User: The target is a NinX family phage protein from Pseudomonadaceae.

Target sequence: MREMKTAELIGPALDWATFCAVYPGVQPTINIIPASSVERKPFFKPIQFPKAVYLSYSGAYDAEIRWSPSADWEQGGPLIHKYGCDLNCIALANCWESNCWDDDLPTPDLHLMEGETPLIAACRAIVRAKIGRTVQVPDDLA

Starting minibinder: SNAAAAAARRKFEALLERAAEAEEGDKIEIILKIDEEKKEITLILKVNGEVVKKVKQKVGIKTKKDAKDLAKAVNNRNFEKFEDLLVEAVARN

This is the structural model for those sequences.
């Protein structure tokens, strides 16, 4: 575990923090797949896969479901709705900003989070609203 | 059916052929999504973060183990095993 600034979270680290914010007391599975060269048939060009780091959780029927709300609208969109995130496109800065209006904070403060995409901004805003300005993240994700 | 299973294998192999066309240094991901209500899987090929091919297939997933085995095979990049499991699942549908 290391402490990271919520405003700087990206990729699996952001998705981890988002999961912790949405499902308190529950942790997703961290999957680390080493880089590999996969040869399907002898003498055919192998497929080159980079190292992959992704999060998952057990869904209905114990199926593993990939968790990536900061990159997948099917997952991030429902979170935006559930937590009352606003979204503003800041065209001149080529970024998005968001505030999460959920009332779990002791006092309502406007804590605008920025991101390259609406989903990044919204996920950061949810983490800011539920956890705070910093978050503990597994070292494998930092 | 056997004809549906053979078609499903061909769709998956075409996705892998597209993955093999990637240039040196490209970031390749193959993502499996399972919709248990629709009895459907979706395979997504991403190159450098962009979706370049998507394959949807109706499958006969009967147990939690069936879904886990499919996901494990893709995530471990054991595509020969995944093809076998896919053919079985489509034939059961």
């Amino acid at each position: 575990m290391r402490e990271m600034k919520t405003a700087e979270l990206i990729g699996p680290a952001l998705d981890w923090a988002t999961f912790c914010a949405v499902y308190p007391g529950v942790q997703p599975t961290i999957n680390i797949i080493p880089a590999s060269s996969v040869e399907r048939k002898p003498f055919f060009k192998p497929i080159q896969f980079p190292k992959a780091v992704y999060l998952s959780y057990s869904g209905a029927y114990d199926a593993e479901i990939r968790w990536s709300p900061s990159a997948d609208w099917e997952q991030g969109g429902p979170l935006i709705h559930k937590y009352g995130c606003d979204l503003n496109c800041i065209a001149l800065a080529n970024c998005w900003e968001s505030n999460c209006w959920d009332d779990d904070l002791p006092t309502p403060d406007l804590h605008l989070m920025e991101g390259e995409t609406p989903l990044i901004a919204a996920c950061r805003a949810i983490v800011r609203a539920k956890i705070g300005r910093t978050v503990q993240v597994p070292d494998d994700l930092a | 059916s056997n004809a549906a299973a053979a078609a499903a294998r061909r769709k998956f192999e075409a996705l892998l052929e597209r993955a093999a066309e990637a240039e040196e240094g490209d970031k390749i991901e193959i993502i499996l999504k399972i919709d248990e209500e629709k009895k459907e899987i979706t395979l997504i090929l991403k190159v450098n973060g962009e979706v370049v091919k998507k394959v949807k297939q109706k499958v006969g997933i009967k147990t939690k183990k069936d879904a886990k085995d499919l996901a494990k095979a893709v995530n471990n990049r054991n595509f020969e095993k995944f093809e076998d499991l896919l053919v079985e699942a489509v034939a059961r549908n």

Model: All structures and binding shifts here come from a computational model of the interface, not from measurement.

User: Would p.Ala20Trp + p.Phe79Tyr be preferred over the starting template?

Model: No, the template is predicted to bind better. Binder Ala20, in the first helix, grazes target Lys45 and Ile47, while Phe79, in the third, rests against target Val38 and Phe49. Added bulk or a hydroxyl may suit these largely nonpolar spots poorly, but the variant has no reliable pose, and neither change is tested alone.

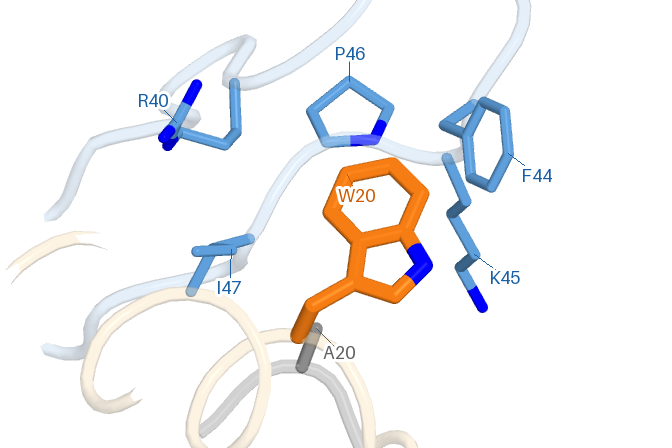
The p.Ala20Trp site with target Phe44, Lys45 and Ile47, showing the old side chain in gray, the new in orange and target residues in blue. Dashes in these pictures mark polar contacts in a single prediction; a bond that most other predictions lack is treated as absent in the text.

User: Does p.Ile28Pro + p.Lys64Asn gain or lose affinity?

Model: It gains predicted affinity and becomes the template. In the binder's first strand, Pro28 keeps isoleucine's contact with target Phe49 and adds Gln48. In its second helix, Lys64 lies against target Tyr61 and Asp62, whereas Asn64 hydrogen-bonds to the Asp62 backbone. Either change could be responsible.

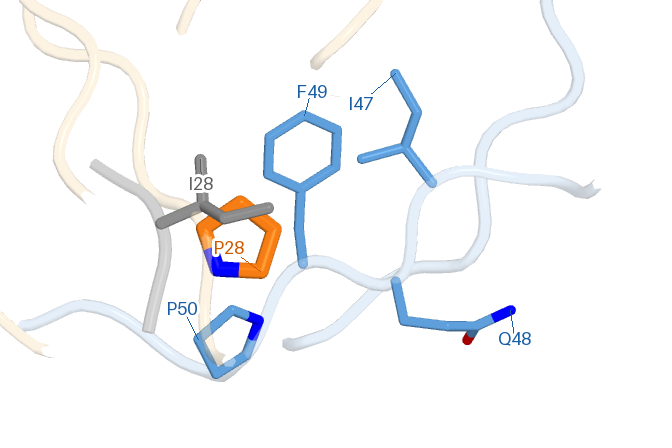
The p.Ile28Pro site with target Gln48 and Phe49.

User: True or false: p.Pro28Met strengthens binding.

Model: False; predicted binding weakens. Methionine still touches target Phe49 but trades Gln48 for Ile47. Binder Ala22 loses a backbone hydrogen bond to target Lys45, and binder Lys27 leaves target Pro50. Proline's rigid ring may hold this stretch in a better shape.

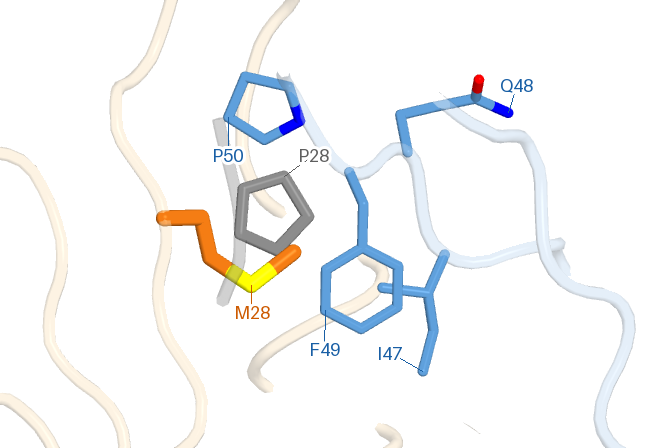
The p.Pro28Met site with target Ile47, Gln48 and Phe49.

User: Would dropping p.Pro28Leu + p.Arg77Asp mean missing a better binder?

Model: No, predicted binding falls sharply, leaving no dependable pose. Besides removing the proline, this step replaces binder Arg77, a loop residue that lies against target Ile33 and Phe49 and hydrogen-bonds to Ser36 and the backbones of Pro34 and Pro50. Short, acidic aspartate is unlikely to do that job, though the changes aren't separated.

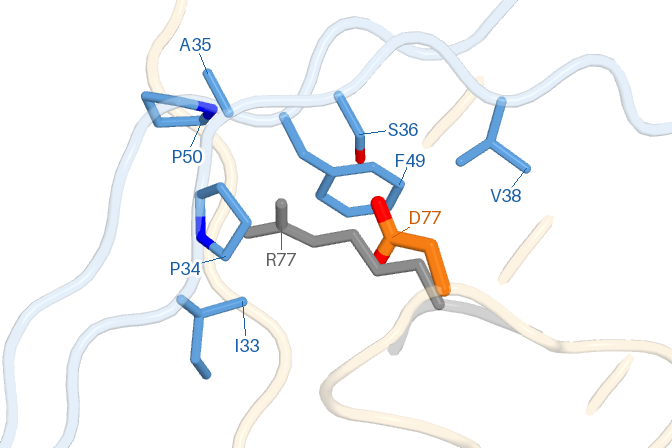
The p.Arg77Asp site, laid onto the template's pose, with target Ile33, Pro34, Ser36, Phe49 and Pro50.

User: Is p.Glu29Lys an upgrade or a downgrade?

Model: A predicted downgrade. Binder Glu29, in the first strand, has no stable contact in this template, though it pairs with target Arg66 in the starting design. Lysine puts a positive charge near that arginine, so repulsion is the likely cost.

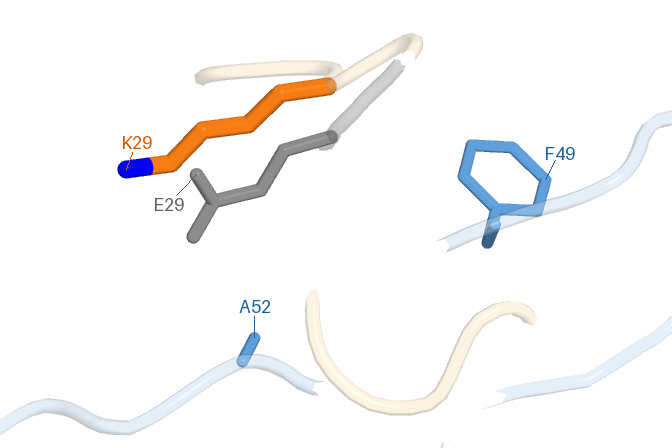
The p.Glu29Lys site with target Phe49 and Ala52.

User: Would you expect p.Asn64Lys + p.Arg77Lys to loosen the binder's hold?

Model: No, the modelled hold is about the same, so the template stays. Binder Lys64 gives up the bond to target Asp62 and only brushes Tyr61. Binder Lys77 loses arginine's hydrogen bonds but lies against target Val38 and Phe49. A long, positive side chain may be enough there, although the two changes could offset each other.

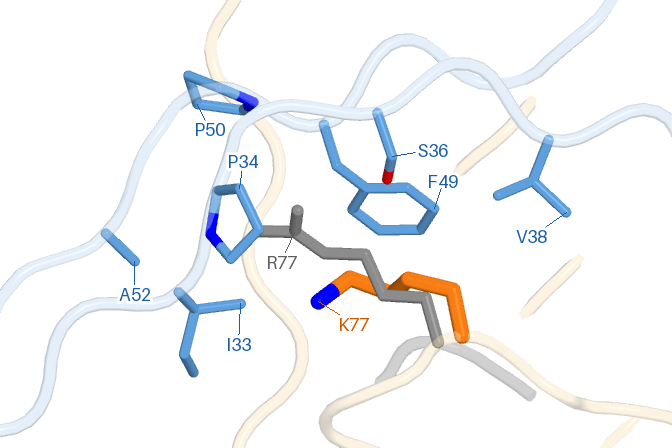
The p.Arg77Lys site with target Ser36, Val38 and Phe49.

User: Would p.Ala71Val be preferred over the template?

Model: Yes, it is predicted to bind better and is carried forward. Binder Ala71, in the second helix, makes no lasting contact, but valine reaches target Glu64, probably filling a small gap. Binder Asn75 gains a hydrogen bond to that glutamate, and binder Glu36 and Ala67 meet target Tyr61, although binder Asn64 leaves target Asp62.

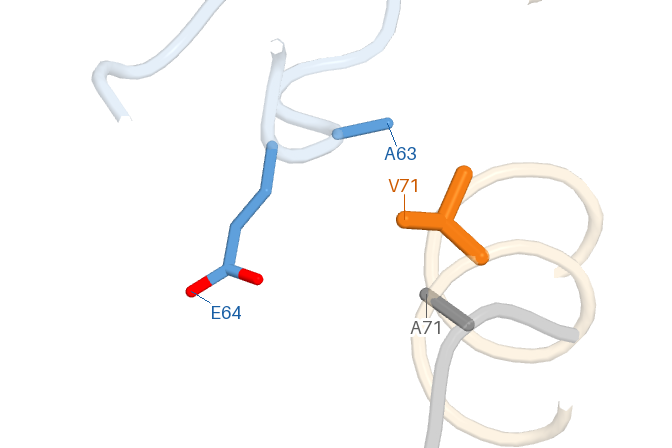
The p.Ala71Val site with target Ala63 and Glu64.

User: Does p.Leu16Asn gain or lose affinity?

Model: It loses predicted affinity. Binder Leu16, in the first helix, touches target Arg40 and Ile47; asparagine keeps only Arg40. A polar amide is probably a poor cover for isoleucine. Farther away, the salt bridge from binder Lys33 to target Glu74 also disappears.

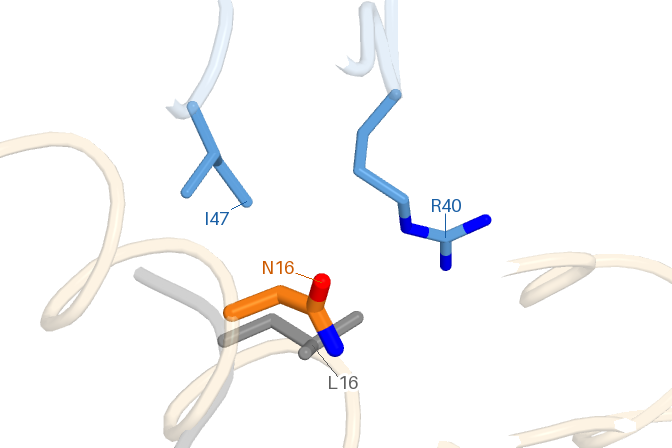
The p.Leu16Asn site with target Arg40 and Ile47.

User: True or false: p.Ile30Gln + p.Lys68His strengthens binding.

Model: False; predicted binding is much weaker, and the pose is uncertain. Binder Ile30, in the first strand, sits against target Phe49, and Lys68, in the second helix, against target Asp62 and Ala63. Glutamine brings polarity to an aromatic contact, while histidine largely removes a positive charge beside an acid. Either could hurt.

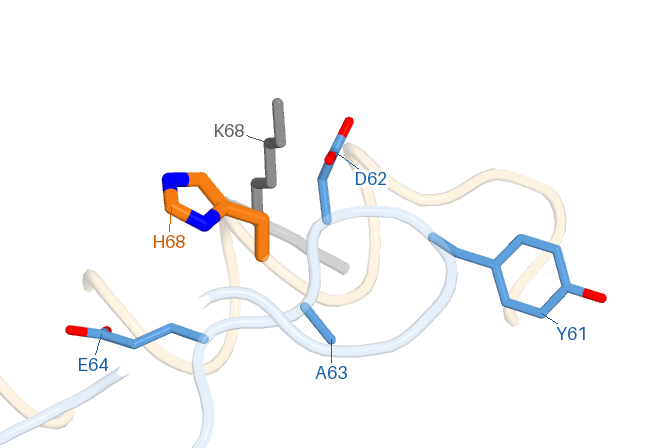
The p.Lys68His site with target Asp62 and Ala63.

User: Would dropping p.Asn76Lys mean missing a better binder?

Model: Yes, it improves predicted binding and joins the template. At the end of the binder's second helix, Asn76 hardly reaches target Ile33, while lysine settles against it, plausibly through its longer hydrocarbon stem. Binder Leu16 and Ala20 also meet target Phe44, though binder Arg9 now approaches the like-charged target Arg40.

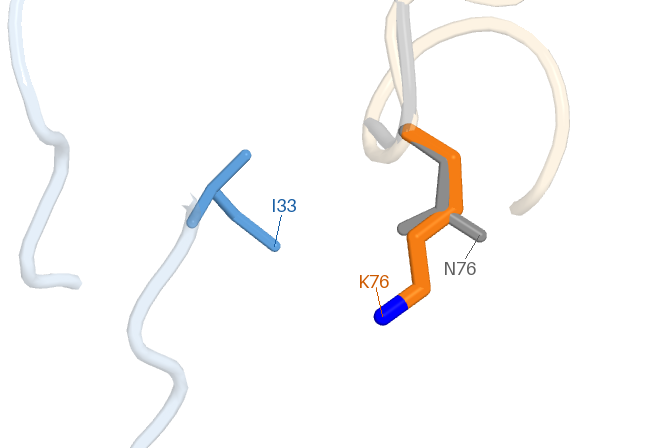
The p.Asn76Lys site with target Ile33.

User: Is p.Asn64Asp an upgrade or a downgrade?

Model: A large predicted downgrade. Both binder side chains touch target Tyr61, so the direct contact doesn't explain it. Aspartate may be repelled by nearby target Asp62, a problem neither asparagine nor lysine would have. Binder Ile61 also loses target Tyr61, and binder Leu16 loses target Phe44.

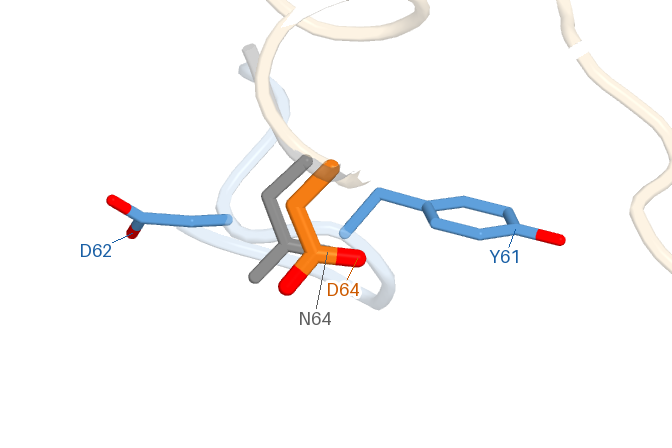
The p.Asn64Asp site with target Tyr61 and Asp62.

User: Would you expect p.Asn78Asp to loosen the hold?

Model: Yes, it loosens in the prediction. Neither residue at this binder loop position steadily touches the target, so the cause is unclear. The new charge might disturb the loop between binder Arg77 and Phe79, both of which do.

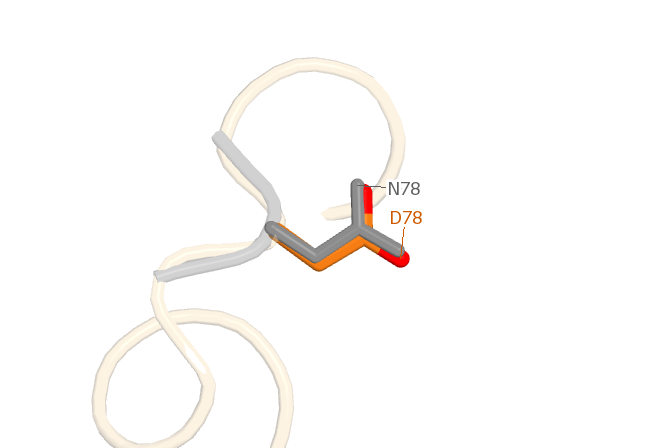
The p.Asn78Asp site, with no target residue close enough to draw.

User: Would p.Glu50Lys be preferred over the template?

Model: No, the prediction favors the template. This position in the binder's third strand has no regular target contact with either charge. Binder Ala20 trades target Phe44 for a backbone hydrogen bond to Lys45, but the contacts offer no clear explanation.

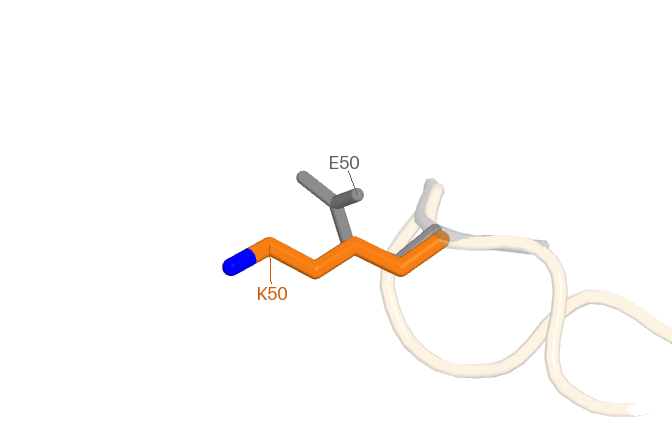
The p.Glu50Lys site, with no target residue within drawing range.

User: Does p.Glu29Asp + p.Glu80Gln gain or lose affinity?

Model: Neither; computed affinity is essentially unchanged, and the template stays. Binder Glu29 forms a salt bridge with target Arg66 in this template, and aspartate preserves it. Binder position 80, in the third helix, has no persistent contact before or after. Given the earlier lysine result, charge seems to matter more than length at 29.

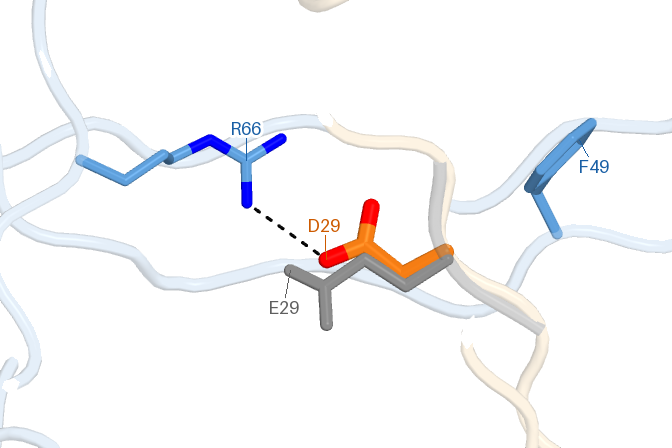
The p.Glu29Asp site with target Phe49 and Arg66.

User: True or false: p.Ala67Phe strengthens binding.

Model: False; modelled binding drops steeply. Binder Ala67, in the second helix, fits against target Tyr61, whereas phenylalanine contacts Ala63 instead. Binder Leu16 also loses target Phe44 and Ile47. The ring is probably too large for the space and shifts the binder.

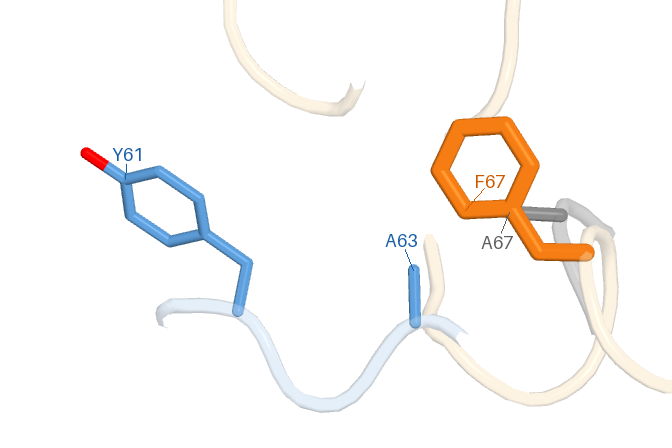
The p.Ala67Phe site with target Tyr61 and Ala63.

User: Would dropping p.Arg77Leu mean missing a better binder?

Model: No, predicted binding is far weaker, with no trustworthy pose. This step isolates binder Arg77. Leucine is nonpolar but lacks the reach, charge and donors for arginine's bonds to target Pro34, Ser36 and Pro50. Since the lysine variant holds up without those bonds, length and positive charge may be what counts.

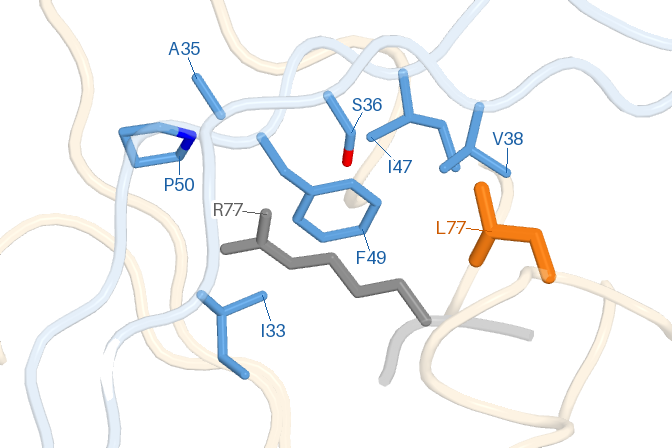
The p.Arg77Leu site, laid onto the template's pose, with target Ile33, Ser36, Phe49 and Pro50.

User: Is p.Glu83Pro an upgrade or a downgrade?

Model: A major downgrade in the model. Binder Glu83 forms a salt bridge with target Arg40, while proline makes no stable contact. Proline may also distort the third helix, which carries binder Phe79, so the lost bridge may be only part of the cost.

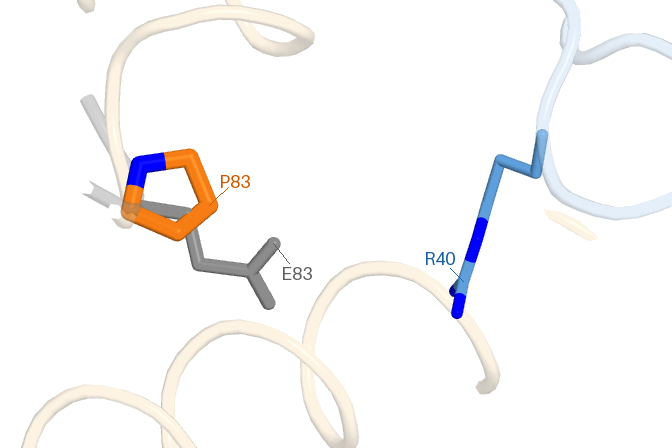
The p.Glu83Pro site with target Arg40.

User: Would you expect p.Ile30Val to loosen the hold?

Model: Yes, the predicted hold loosens. Valine still touches target Phe49 but, being a carbon smaller, probably fills the space less well. Binder Leu16 also loses target Phe44, and binder Ile34 loses target Tyr61.

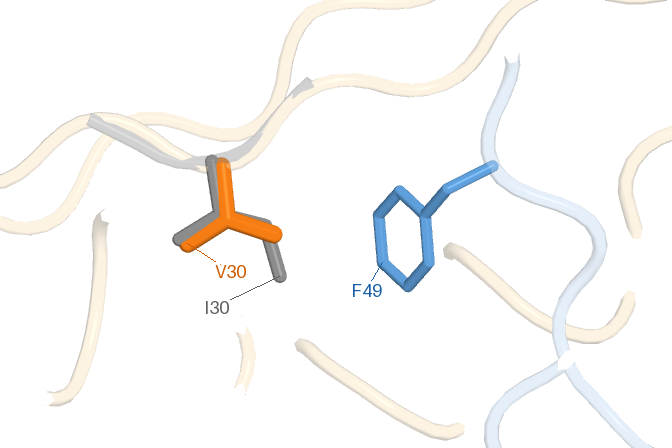
The p.Ile30Val site with target Phe49.

User: Which design is best overall?

Model: The template carrying p.Ile28Pro + p.Lys64Asn + p.Ala71Val + p.Asn76Lys. It is predicted to bind far better than the start, with a confidently modelled interface.

Final sequence: SNAAAAAARRKFEALLERAAEAEEGDKPEIILKIDEEKKEITLILKVNGEVVKKVKQKVGIKTNKDAKDLVKAVNKRNFEKFEDLLVEAVARN

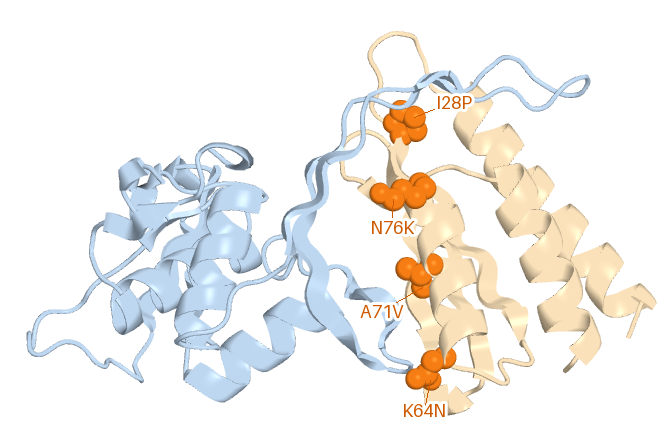
The whole final complex, with the target pale blue, the binder pale orange and side chains that differ from the start as orange spheres.

User: What does this target want from a binder?

Model: The predictions favor close nonpolar cover of target Phe49 by binder Pro28, Ile30 and Phe79, and of target Phe44 and Ile47 by binder Leu16. They favor long, positive side chains at binder 76 and 77, beside target Ile33, with Arg77 also supplying hydrogen bonds. Along the target's Tyr61 to Glu64 stretch, they favor a small residue at binder 67, valine at 71 and a nonacidic residue at 64, with Asn75 bonding to the target nearby.

The modelled charge pairs join binder Glu13 and Glu83 to target Arg40, an acid at binder 29 to target Arg66, and binder Lys33 to target Asp72 and Glu74, though positions 13 and 33 are untested.

In the binder, the predictions argue against a polar residue at 16, a smaller one at 30, lysine at 29, aspartate at 64, bulk at 67, leucine at 77 and proline at 83. Even away from the target, the charge changes at 50 and 78 cost predicted affinity.